The binder covers a lysine-rich surface of a bacterial PIN domain-containing protein, formed mostly by helices and dotted with hydrophobic side chains. It is an antibody Fv, numbered sequentially along each chain. All structures and binding effects described here are predicted by computation, not measured.

Target: MSRYKVLVDSSVWIQYFKKGKLPILDRLIEENLICVNELILTELIPILKKQQHYVAIDSLNSLELIPLKIDWELIREYQFMNLKNGINKVGIPDLMILQQAIEEKMTLYTLDKHFELMNEIYNFELVGKS

Starting Fv: VH: QVQLVQSGAEVKKPGSSVKVSCKASGYSFSDSDIHWVRQAPGQGLEWMGEINPTIDDTDYNQRFKGRVTITADESTSTAYMELSSLRSEDTAVYYCARSGNDYSDEFDIWGQGTLVTVSS VL: DIVMTQTPLSLSVTPGQPASISCRSSQSPPSPFVFSFLHWYLQKPGQSPQLLIYEESELASGVPDRFSGSGSGTDFTLKISRVEAEDVGVYYCMQQYGTTTTFGQGTKLEIK

The two are predicted to dock like this:
């Protein structure tokens, strides 16, 4: 069995940095359950640098990094299935996150409602769902 | 094309409540937070609170101490601000505004304002 | 309890001359993990406020480049390199930090 890990996407991190609190995320950090990938770091580090939040950057870089292994044909199939099921305007970054969550059997913590819709057709776990 | 259109002016008695609506058009309603700002006659701008319509999360200015309630209805693309236990000093123009991006709350679009007059 | 203090509160400027408005925060944002932003708005007579500058120095869409913003920490400045008649109104700074958003008290700009 894989160790339980939560992939926390950039929508959650941005809310955390914007508001300064997110109790679920605080708990996950405390329990050392969080992982990141290069896409998430690439979305966050530029604004953190602009804000001069170097301690936050160091903290993100200390998290477990899960390598992205993108299967582009599978990404195209996900988008085809999404369109076929009336799920529109899903960005390519979200499809990469979807692939990783499914293949690595990770729970995803996200504020993007596309993942709730996709959870109805793909097998992966969301934080805050049973 | 992007706009916020607010409900009309209201006259209220002290101790009552007012609920102002803010209807969004020209963009996907859940893509931006909605903020409420008021301006008493001859005075400056005062931030009241905000709602993130995607997660129904709110933050309020502590000065109002639970008198303000902000809600959103995604099906009608409308945000609401309710202010209770009205006092004469609550006479003001009430604005809604949207935030322009995900990490900063620059108010790039404002409603036209709603005058609320509190008098006996 | 962050207070944003603007100076001056009133400014009378001859057309074509520069103007400068200062905005000071009562304290530095304490958390190195929480975003802090400073925005500037203009409210022309009888109108809703409009965004001029966001994130300290970024010009909003349609704002002429004679407007500029600068500053960090607790001290921020809005400059108009050459004041025009259309610039009359009240200028507000606004700090966004965590769950708190705070306006300055406003600076009224008039033409001499």
């Amino acid at each position: 069995m894989s160790r339980y890990k939560v992939l926390v996407d950039s929508s959650v991190w941005i809310q955390y940095f914007k508001k300064g609190k997110l109790p679920i995320l605080d708990r996950l950090i405390e329990e050392n359950l969080i992982c990141v990938n290069e896409l998430i770091l690439t979305e966050l580090i530029p604004i953190l640098k602009k804000q001069q939040h170097y301690v936050a950057i160091d903290s993100l870089n200390s998290l477990e990094l899960i390598p992205l292994k993108i299967d582009w044909e599978l990404i195209r199939e996900y988008q085809f299935m999404n369109l076929k099921n009336g799920i529109n305007k899903v960005g390519i970054p979200d499809l990469m996150i979807l692939q990783q969550a499914i293949e690595e059997k990770m729970t995803l913590y996200t504020l993007d409602k596309h993942f709730e819709l996709m959870n109805e057709i793909y097998n992966f776990e969301l934080v805050g769902k049973s | 094309q992007v706009q916020l259109v607010q409900s009309g002016a209201e006259v209220k008695k002290p101790g009552s409540s007012v609920k102002v609506s803010c209807k969004a058009s020209g963009y996907s309603f859940s893509d931006s937070d909605i903020h409420w700002v008021r301006q008493a006659p001859g005075q400056g701008l005062e931030w009241m609170g905000e709602i993130n319509p995607t997660i129904d999360d709110t933050d309020y200015n502590q000065r109002f101490k639970g008198r303000v309630t902000i809600t959103a209805d995604e099906s009608t693309s409308t945000a609401y601000m309710e202010l209770s236990s009205l006092r004469s000093e609550d006479t003001a123009v009430y604005y809604c505004a949207r935030s322009g991006n995900d990490y900063s709350d620059e108010f790039d679009i404002w409603g036209q304002g709603t005058l609320v007059t509190v008098s006996s | 309890d962050i207070v944003m203090t603007q100076t001056p509160l009133s400014l009378s400027v001859t057309p074509g001359q520069p103007a400068s408005i200062s905005c000071r925060s009562s304290q530095s944002p304490p958390s190195p993990f929480v975003f802090s932003f400073l925005h500037w708005y203009l409210q022309k007579p009888g109108q809703s406020p409009q965004l001029l500058i966001y994130e300290e120095s970024e010009l909003a869409s349609g704002v002429p480049d004679r407007f500029s913003g600068s500053g960090s920490g607790t001290d921020f400045t809005l400059k108009i390199s050459r004041v025009e008649a259309e610039d009359v109104g009240v200028y507000y700074c606004m700090q966004q930090y965590g769950t708190t958003t705070t306006f300055g008290q406003g600076t009224k700009l008039e033409i001499k």

Each step mutates the parent sequence, the best design so far, and is compared with it.

Step 1 makes heavy-chain S30T/N101G, in CDR-H1 and CDR-H3, where neither residue has a steady target contact. The modelled interface improves, and both mutations are kept. The threonine grazes target K113, the glycine makes no lasting contact, and heavy-chain D33 loses its salt bridge to target K18. These contacts do not explain the gain.

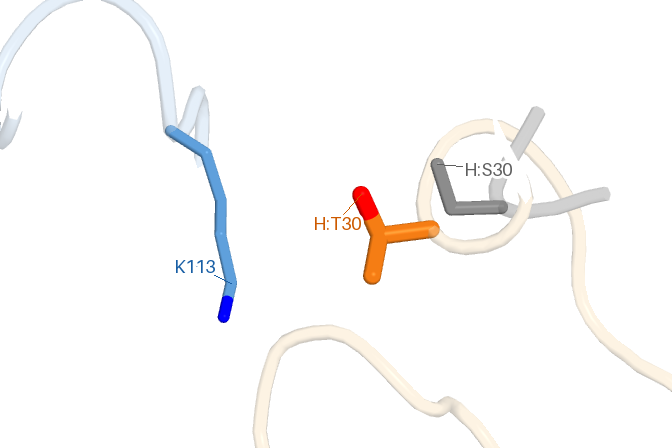
Heavy-chain S30T beside target K113, with the old side chain gray, the new one orange and the target blue. Throughout, dashed lines are the polar contacts of just the one model drawn; the text goes by what most predictions agree on, which may be fewer bonds.

Step 2 pairs heavy-chain D105Q with light-chain G98D. Both original residues hold target K18, the CDR-H3 aspartate by a salt bridge and the CDR-L3 glycine by a backbone hydrogen bond. The predicted effect is strongly negative. Glutamine merely rests against the lysine, and the new aspartate brushes target K18, K19 and G20. Losing both polar links probably accounts for the drop.

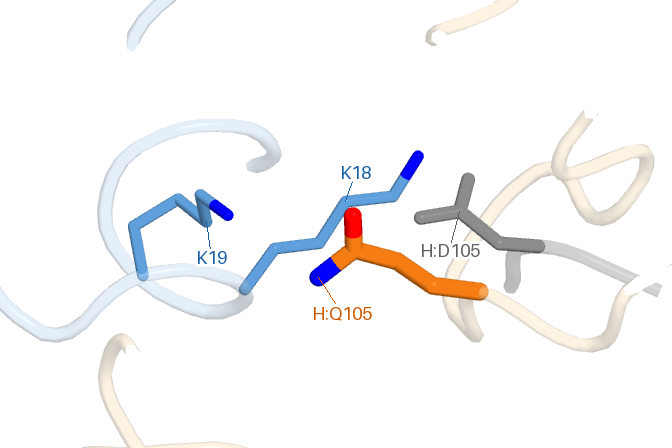
Heavy-chain D105Q with target K18 and K19.

Step 3 combines heavy-chain T30V, at the light touch on target K113, with light-chain G98N, at the backbone bond to target K18. The design ranks worse. Valine has no steady contact, and asparagine loses the bond, as aspartate does. A side chain here may keep CDR-L3 from approaching closely, though salt bridges to target K21 and K113 also disappear.

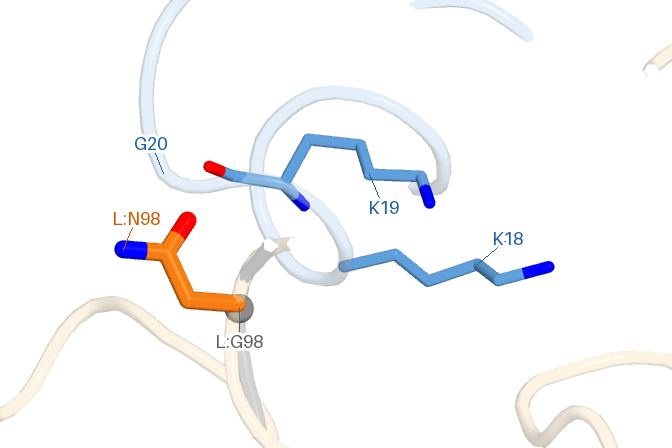
Light-chain G98N with target K18, K19 and G20.

In step 4, heavy-chain T30L/Y103G replaces the threonine near target K113 and a CDR-H3 tyrosine lying against target I14 and I47. The pair is computed to be highly unfavorable. Leucine settles against K113, but glycine only skims target I14 and K18, and several salt bridges rearrange. Removing the ring likely leaves the isoleucines poorly covered.

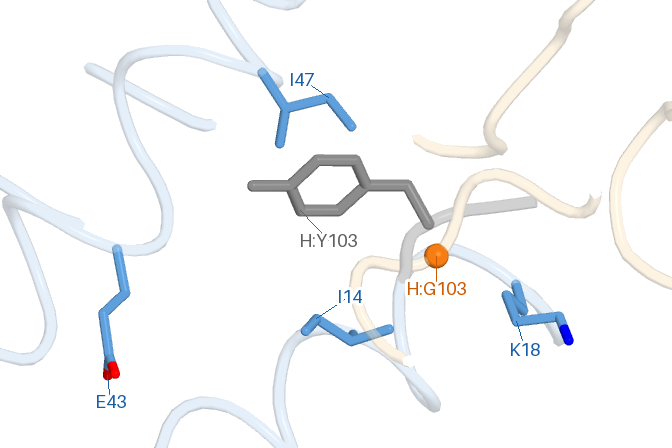
Heavy-chain Y103G with target I14, K18, E43 and I47.

Step 5 joins heavy-chain S99A, which has no steady contact to lose, with light-chain F33V/F35L in CDR-L1. The first phenylalanine covers target V55 and A56; the second nestles among target F17, K18, I47, L48, Q51 and H53. The modelled interface deteriorates. Valine shifts to target Y16 and F17, while leucine keeps a backbone bond to F17 but gives up K18, I47 and L48. The smaller side chains seem unable to fill the space of the rings.

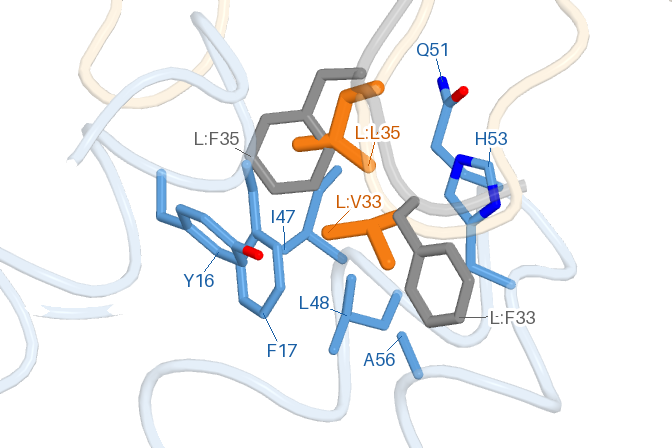
Light-chain F33V/F35L with target Y16, F17, I47, L48, Q51, H53 and A56.

Step 6 brings heavy-chain T54L, at a CDR-H2 residue resting on target K113, and light-chain P29N, at a proline without steady contact. This design is predicted to bind better and becomes the parent sequence. Leucine reaches target L111 as well as K113, while asparagine stays unengaged. The added hydrophobic contact is a plausible cause, although neither mutation is tested alone.

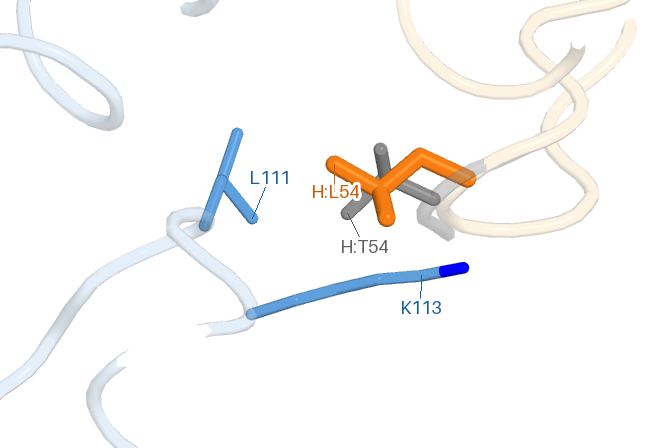
Heavy-chain T54L with target L111 and K113.

Step 7 tries heavy-chain Y103V and light-chain V34W. The tyrosine spans target I14 and I47, and the light-chain valine bonds to target H53 through its backbone. The result ranks far worse. The new valine retains only I47, and tryptophan keeps the backbone bond without adding packing. New polar contacts to target K21 apparently cannot make up for the missing tyrosine.

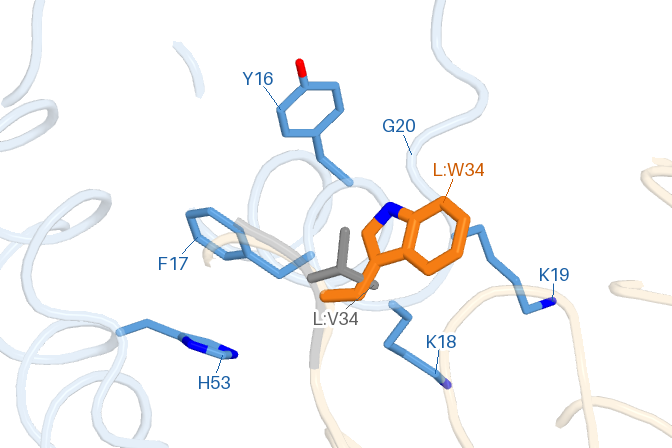
Light-chain V34W with target Y16 through G20 and H53.

Step 8 makes heavy-chain Y103W, again over target I14 and I47, and light-chain F37I, where the phenylalanine leans on target I47 and Q51. The predicted effect is negative. Tryptophan keeps both isoleucines and adds target L44, but light-chain I37 hardly reaches Q51. The loss may come from CDR-L1, though a poor tryptophan fit cannot be excluded.

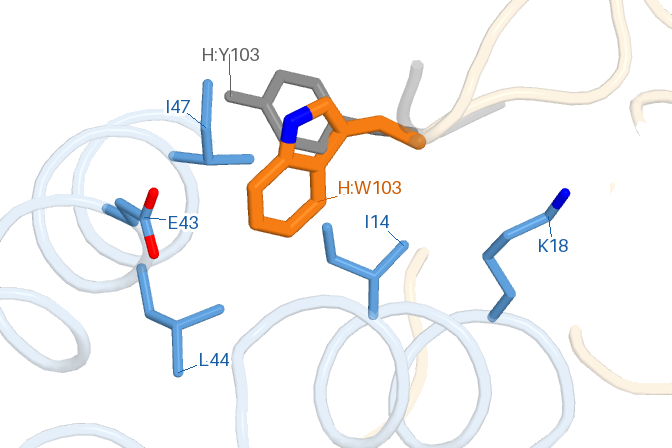
Heavy-chain Y103W with target I14, K18, E43, L44 and I47.

Step 9 couples heavy-chain S104R, at a serine grazing target K18, with light-chain F35N, at the ring surrounded by target F17, K18, I47, L48 and Q51. The modelled interface deteriorates sharply. Arginine still only grazes K18. Asparagine preserves the backbone bond to F17 but lies only against target H53, and heavy-chain L54 loses its contacts. A small polar group probably suits this largely hydrophobic site poorly.

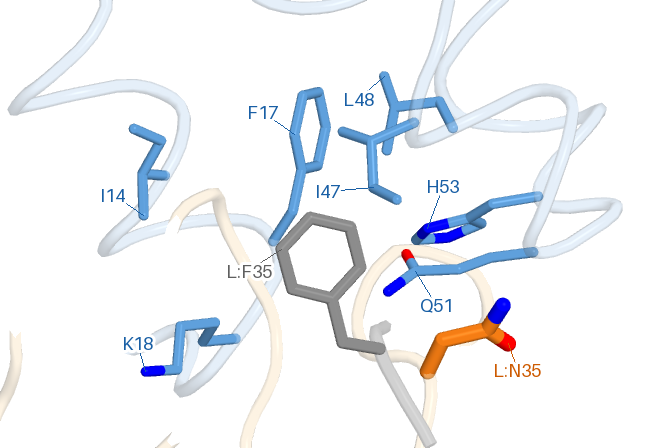
Light-chain F35N with target I14, F17, K18, I47, L48, Q51 and H53.

In step 10, heavy-chain Y103V/D105Y alters both the cover over target I14 and I47 and the salt bridge to target K18. The design is predicted to bind worse. Valine meets only I14, the new tyrosine lies along K18, and light-chain G98 loses its bond to that lysine. Packing appears to be a poor substitute for charge pairing here.

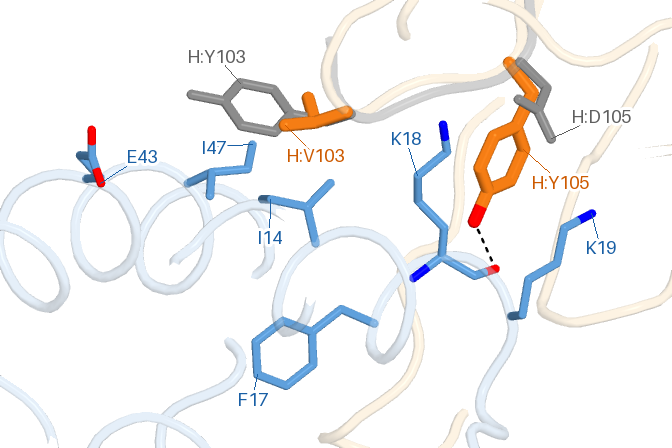
Heavy-chain Y103V/D105Y with target I14, F17, K18, K19, E43 and I47.

Step 11 makes heavy-chain S99G/D102K/E106G in CDR-H3. Of the old residues, only the aspartate touches the target, faintly, at I14. The combination is computed to be favorable and is carried forward. Lysine lies more fully against I14, while light-chain E55 loses its salt bridge to target K50. The lysine's long aliphatic stem could help, as could a loop relaxed by glycines.

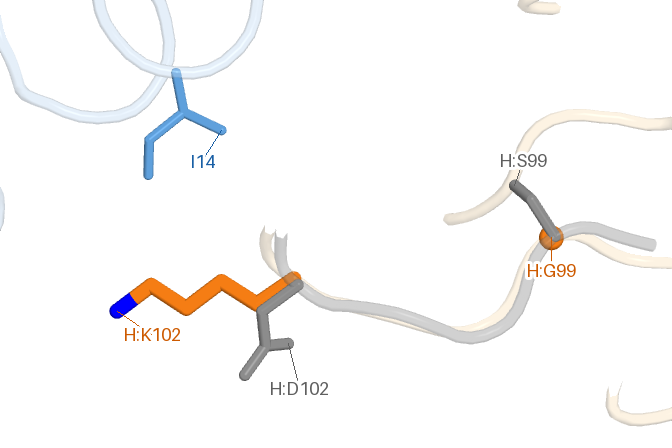
Heavy-chain S99G/D102K with target I14.

Step 12 combines heavy-chain D105Y, at the salt bridge to target K18, with light-chain P32H/F33I. The proline contacts target V55 and bonds through its backbone to target H53; the phenylalanine covers target V55 and A56. The design ranks much worse. Tyrosine scarcely meets K18, histidine keeps V55 but loses the bond, and isoleucine moves to target Y16 and F17. The heavy-chain D33 bridge to K18, present again in the parent sequence, also breaks. Losses in both chains probably add up.

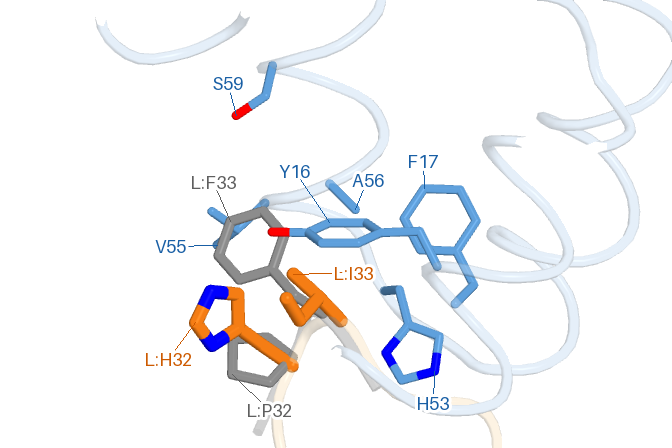
Light-chain P32H/F33I with target Y16, F17, H53, V55, A56 and S59.

Step 13 introduces heavy-chain L54I, over target L111 and K113, and light-chain F37L, over target I47 and Q51. The predicted effect is large and negative. Isoleucine keeps both partners, whereas the new leucine only brushes Q51. Light-chain E55 regains its salt bridge as heavy-chain D33 loses its own. Together with step 8, this suggests that light-chain position 37 needs the reach of a ring.

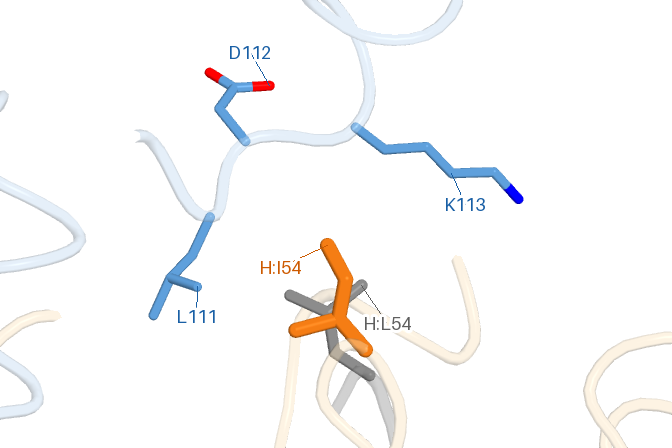
Heavy-chain L54I with target L111, D112 and K113.

Step 14 makes heavy-chain Y103T, at the contact with target I14 and I47, and light-chain V34Q, at a valine that touches target G20 and bonds to target H53. Binding is predicted to be far worse. Threonine keeps only I47, and glutamine trades G20 for a hydrogen bond to the target K18 backbone. Despite added polar contacts to target K21 and K50, shrinking the tyrosine again seems costly.

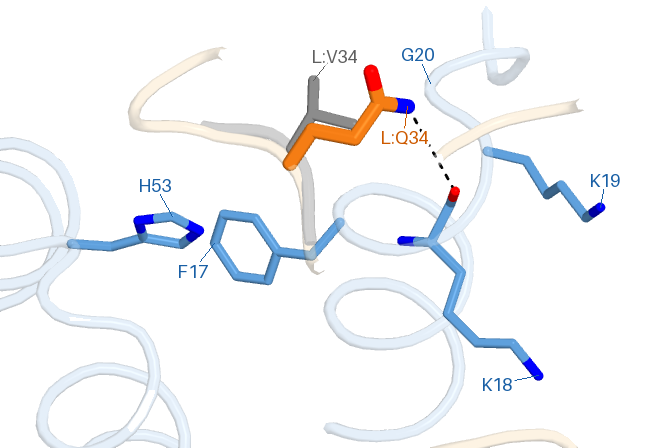
Light-chain V34Q with target F17 through G20 and H53.

Step 15, heavy-chain T30S/K102D, restores starting residues where threonine grazes target K113 and lysine rests on target I14. The design ranks about the same, and the parent sequence stays. Serine hydrogen-bonds to K113, while aspartate hardly reaches I14. These changes may offset each other, or both may matter little.

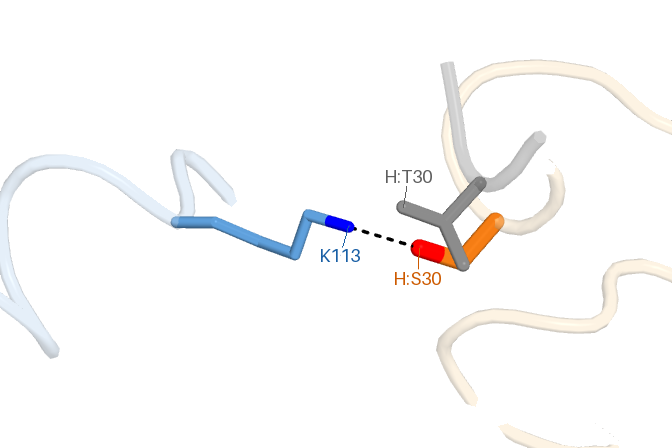
Heavy-chain T30S with target K113.

The best design comes from step 11 and carries heavy-chain S30T/T54L/S99G/N101G/D102K/E106G with light-chain P29N. It ranks far better than the start, and its interface is predicted with confidence.

Final Fv: VH: QVQLVQSGAEVKKPGSSVKVSCKASGYSFTDSDIHWVRQAPGQGLEWMGEINPLIDDTDYNQRFKGRVTITADESTSTAYMELSSLRSEDTAVYYCARGGGKYSDGFDIWGQGTLVTVSS VL: DIVMTQTPLSLSVTPGQPASISCRSSQSNPSPFVFSFLHWYLQKPGQSPQLLIYEESELASGVPDRFSGSGSGTDFTLKISRVEAEDVGVYYCMQQYGTTTTFGQGTKLEIK

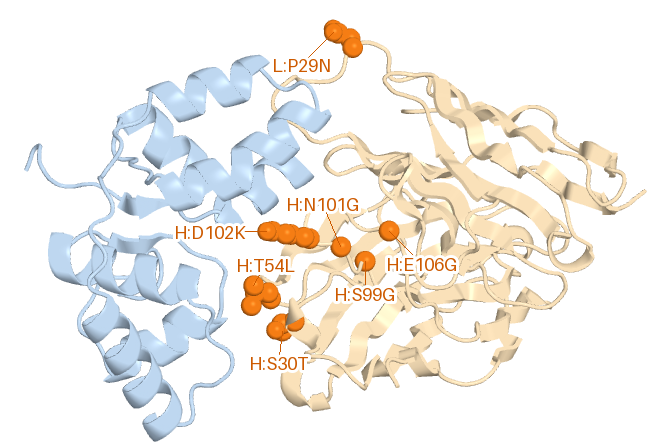
The final complex, with the target pale blue, the binder pale orange and side chains that differ from the start as orange spheres.

Against this target, the predictions favor aromatic packing bordered by acidic residues. Light-chain F35 fills the site around target F17, I47 and L48, light-chain F33 covers target V55 and A56, light-chain F37 meets target I47 and Q51, and heavy-chain Y103 spans target I14 and I47. Heavy-chain D33 and D105 pair with target K18, which also takes a backbone bond from light-chain G98. Further carboxylates meet target K19, K21, K50 and K113, and leucine at heavy-chain position 54 appears to suit target L111.

Because the mutations always come in groups, preferences at single positions remain inferences. The predictions argue against shrinking the aromatic residues, neutralizing heavy-chain D105 or giving light-chain G98 a side chain. They favor leaving that core intact and varying the lightly engaged positions around it.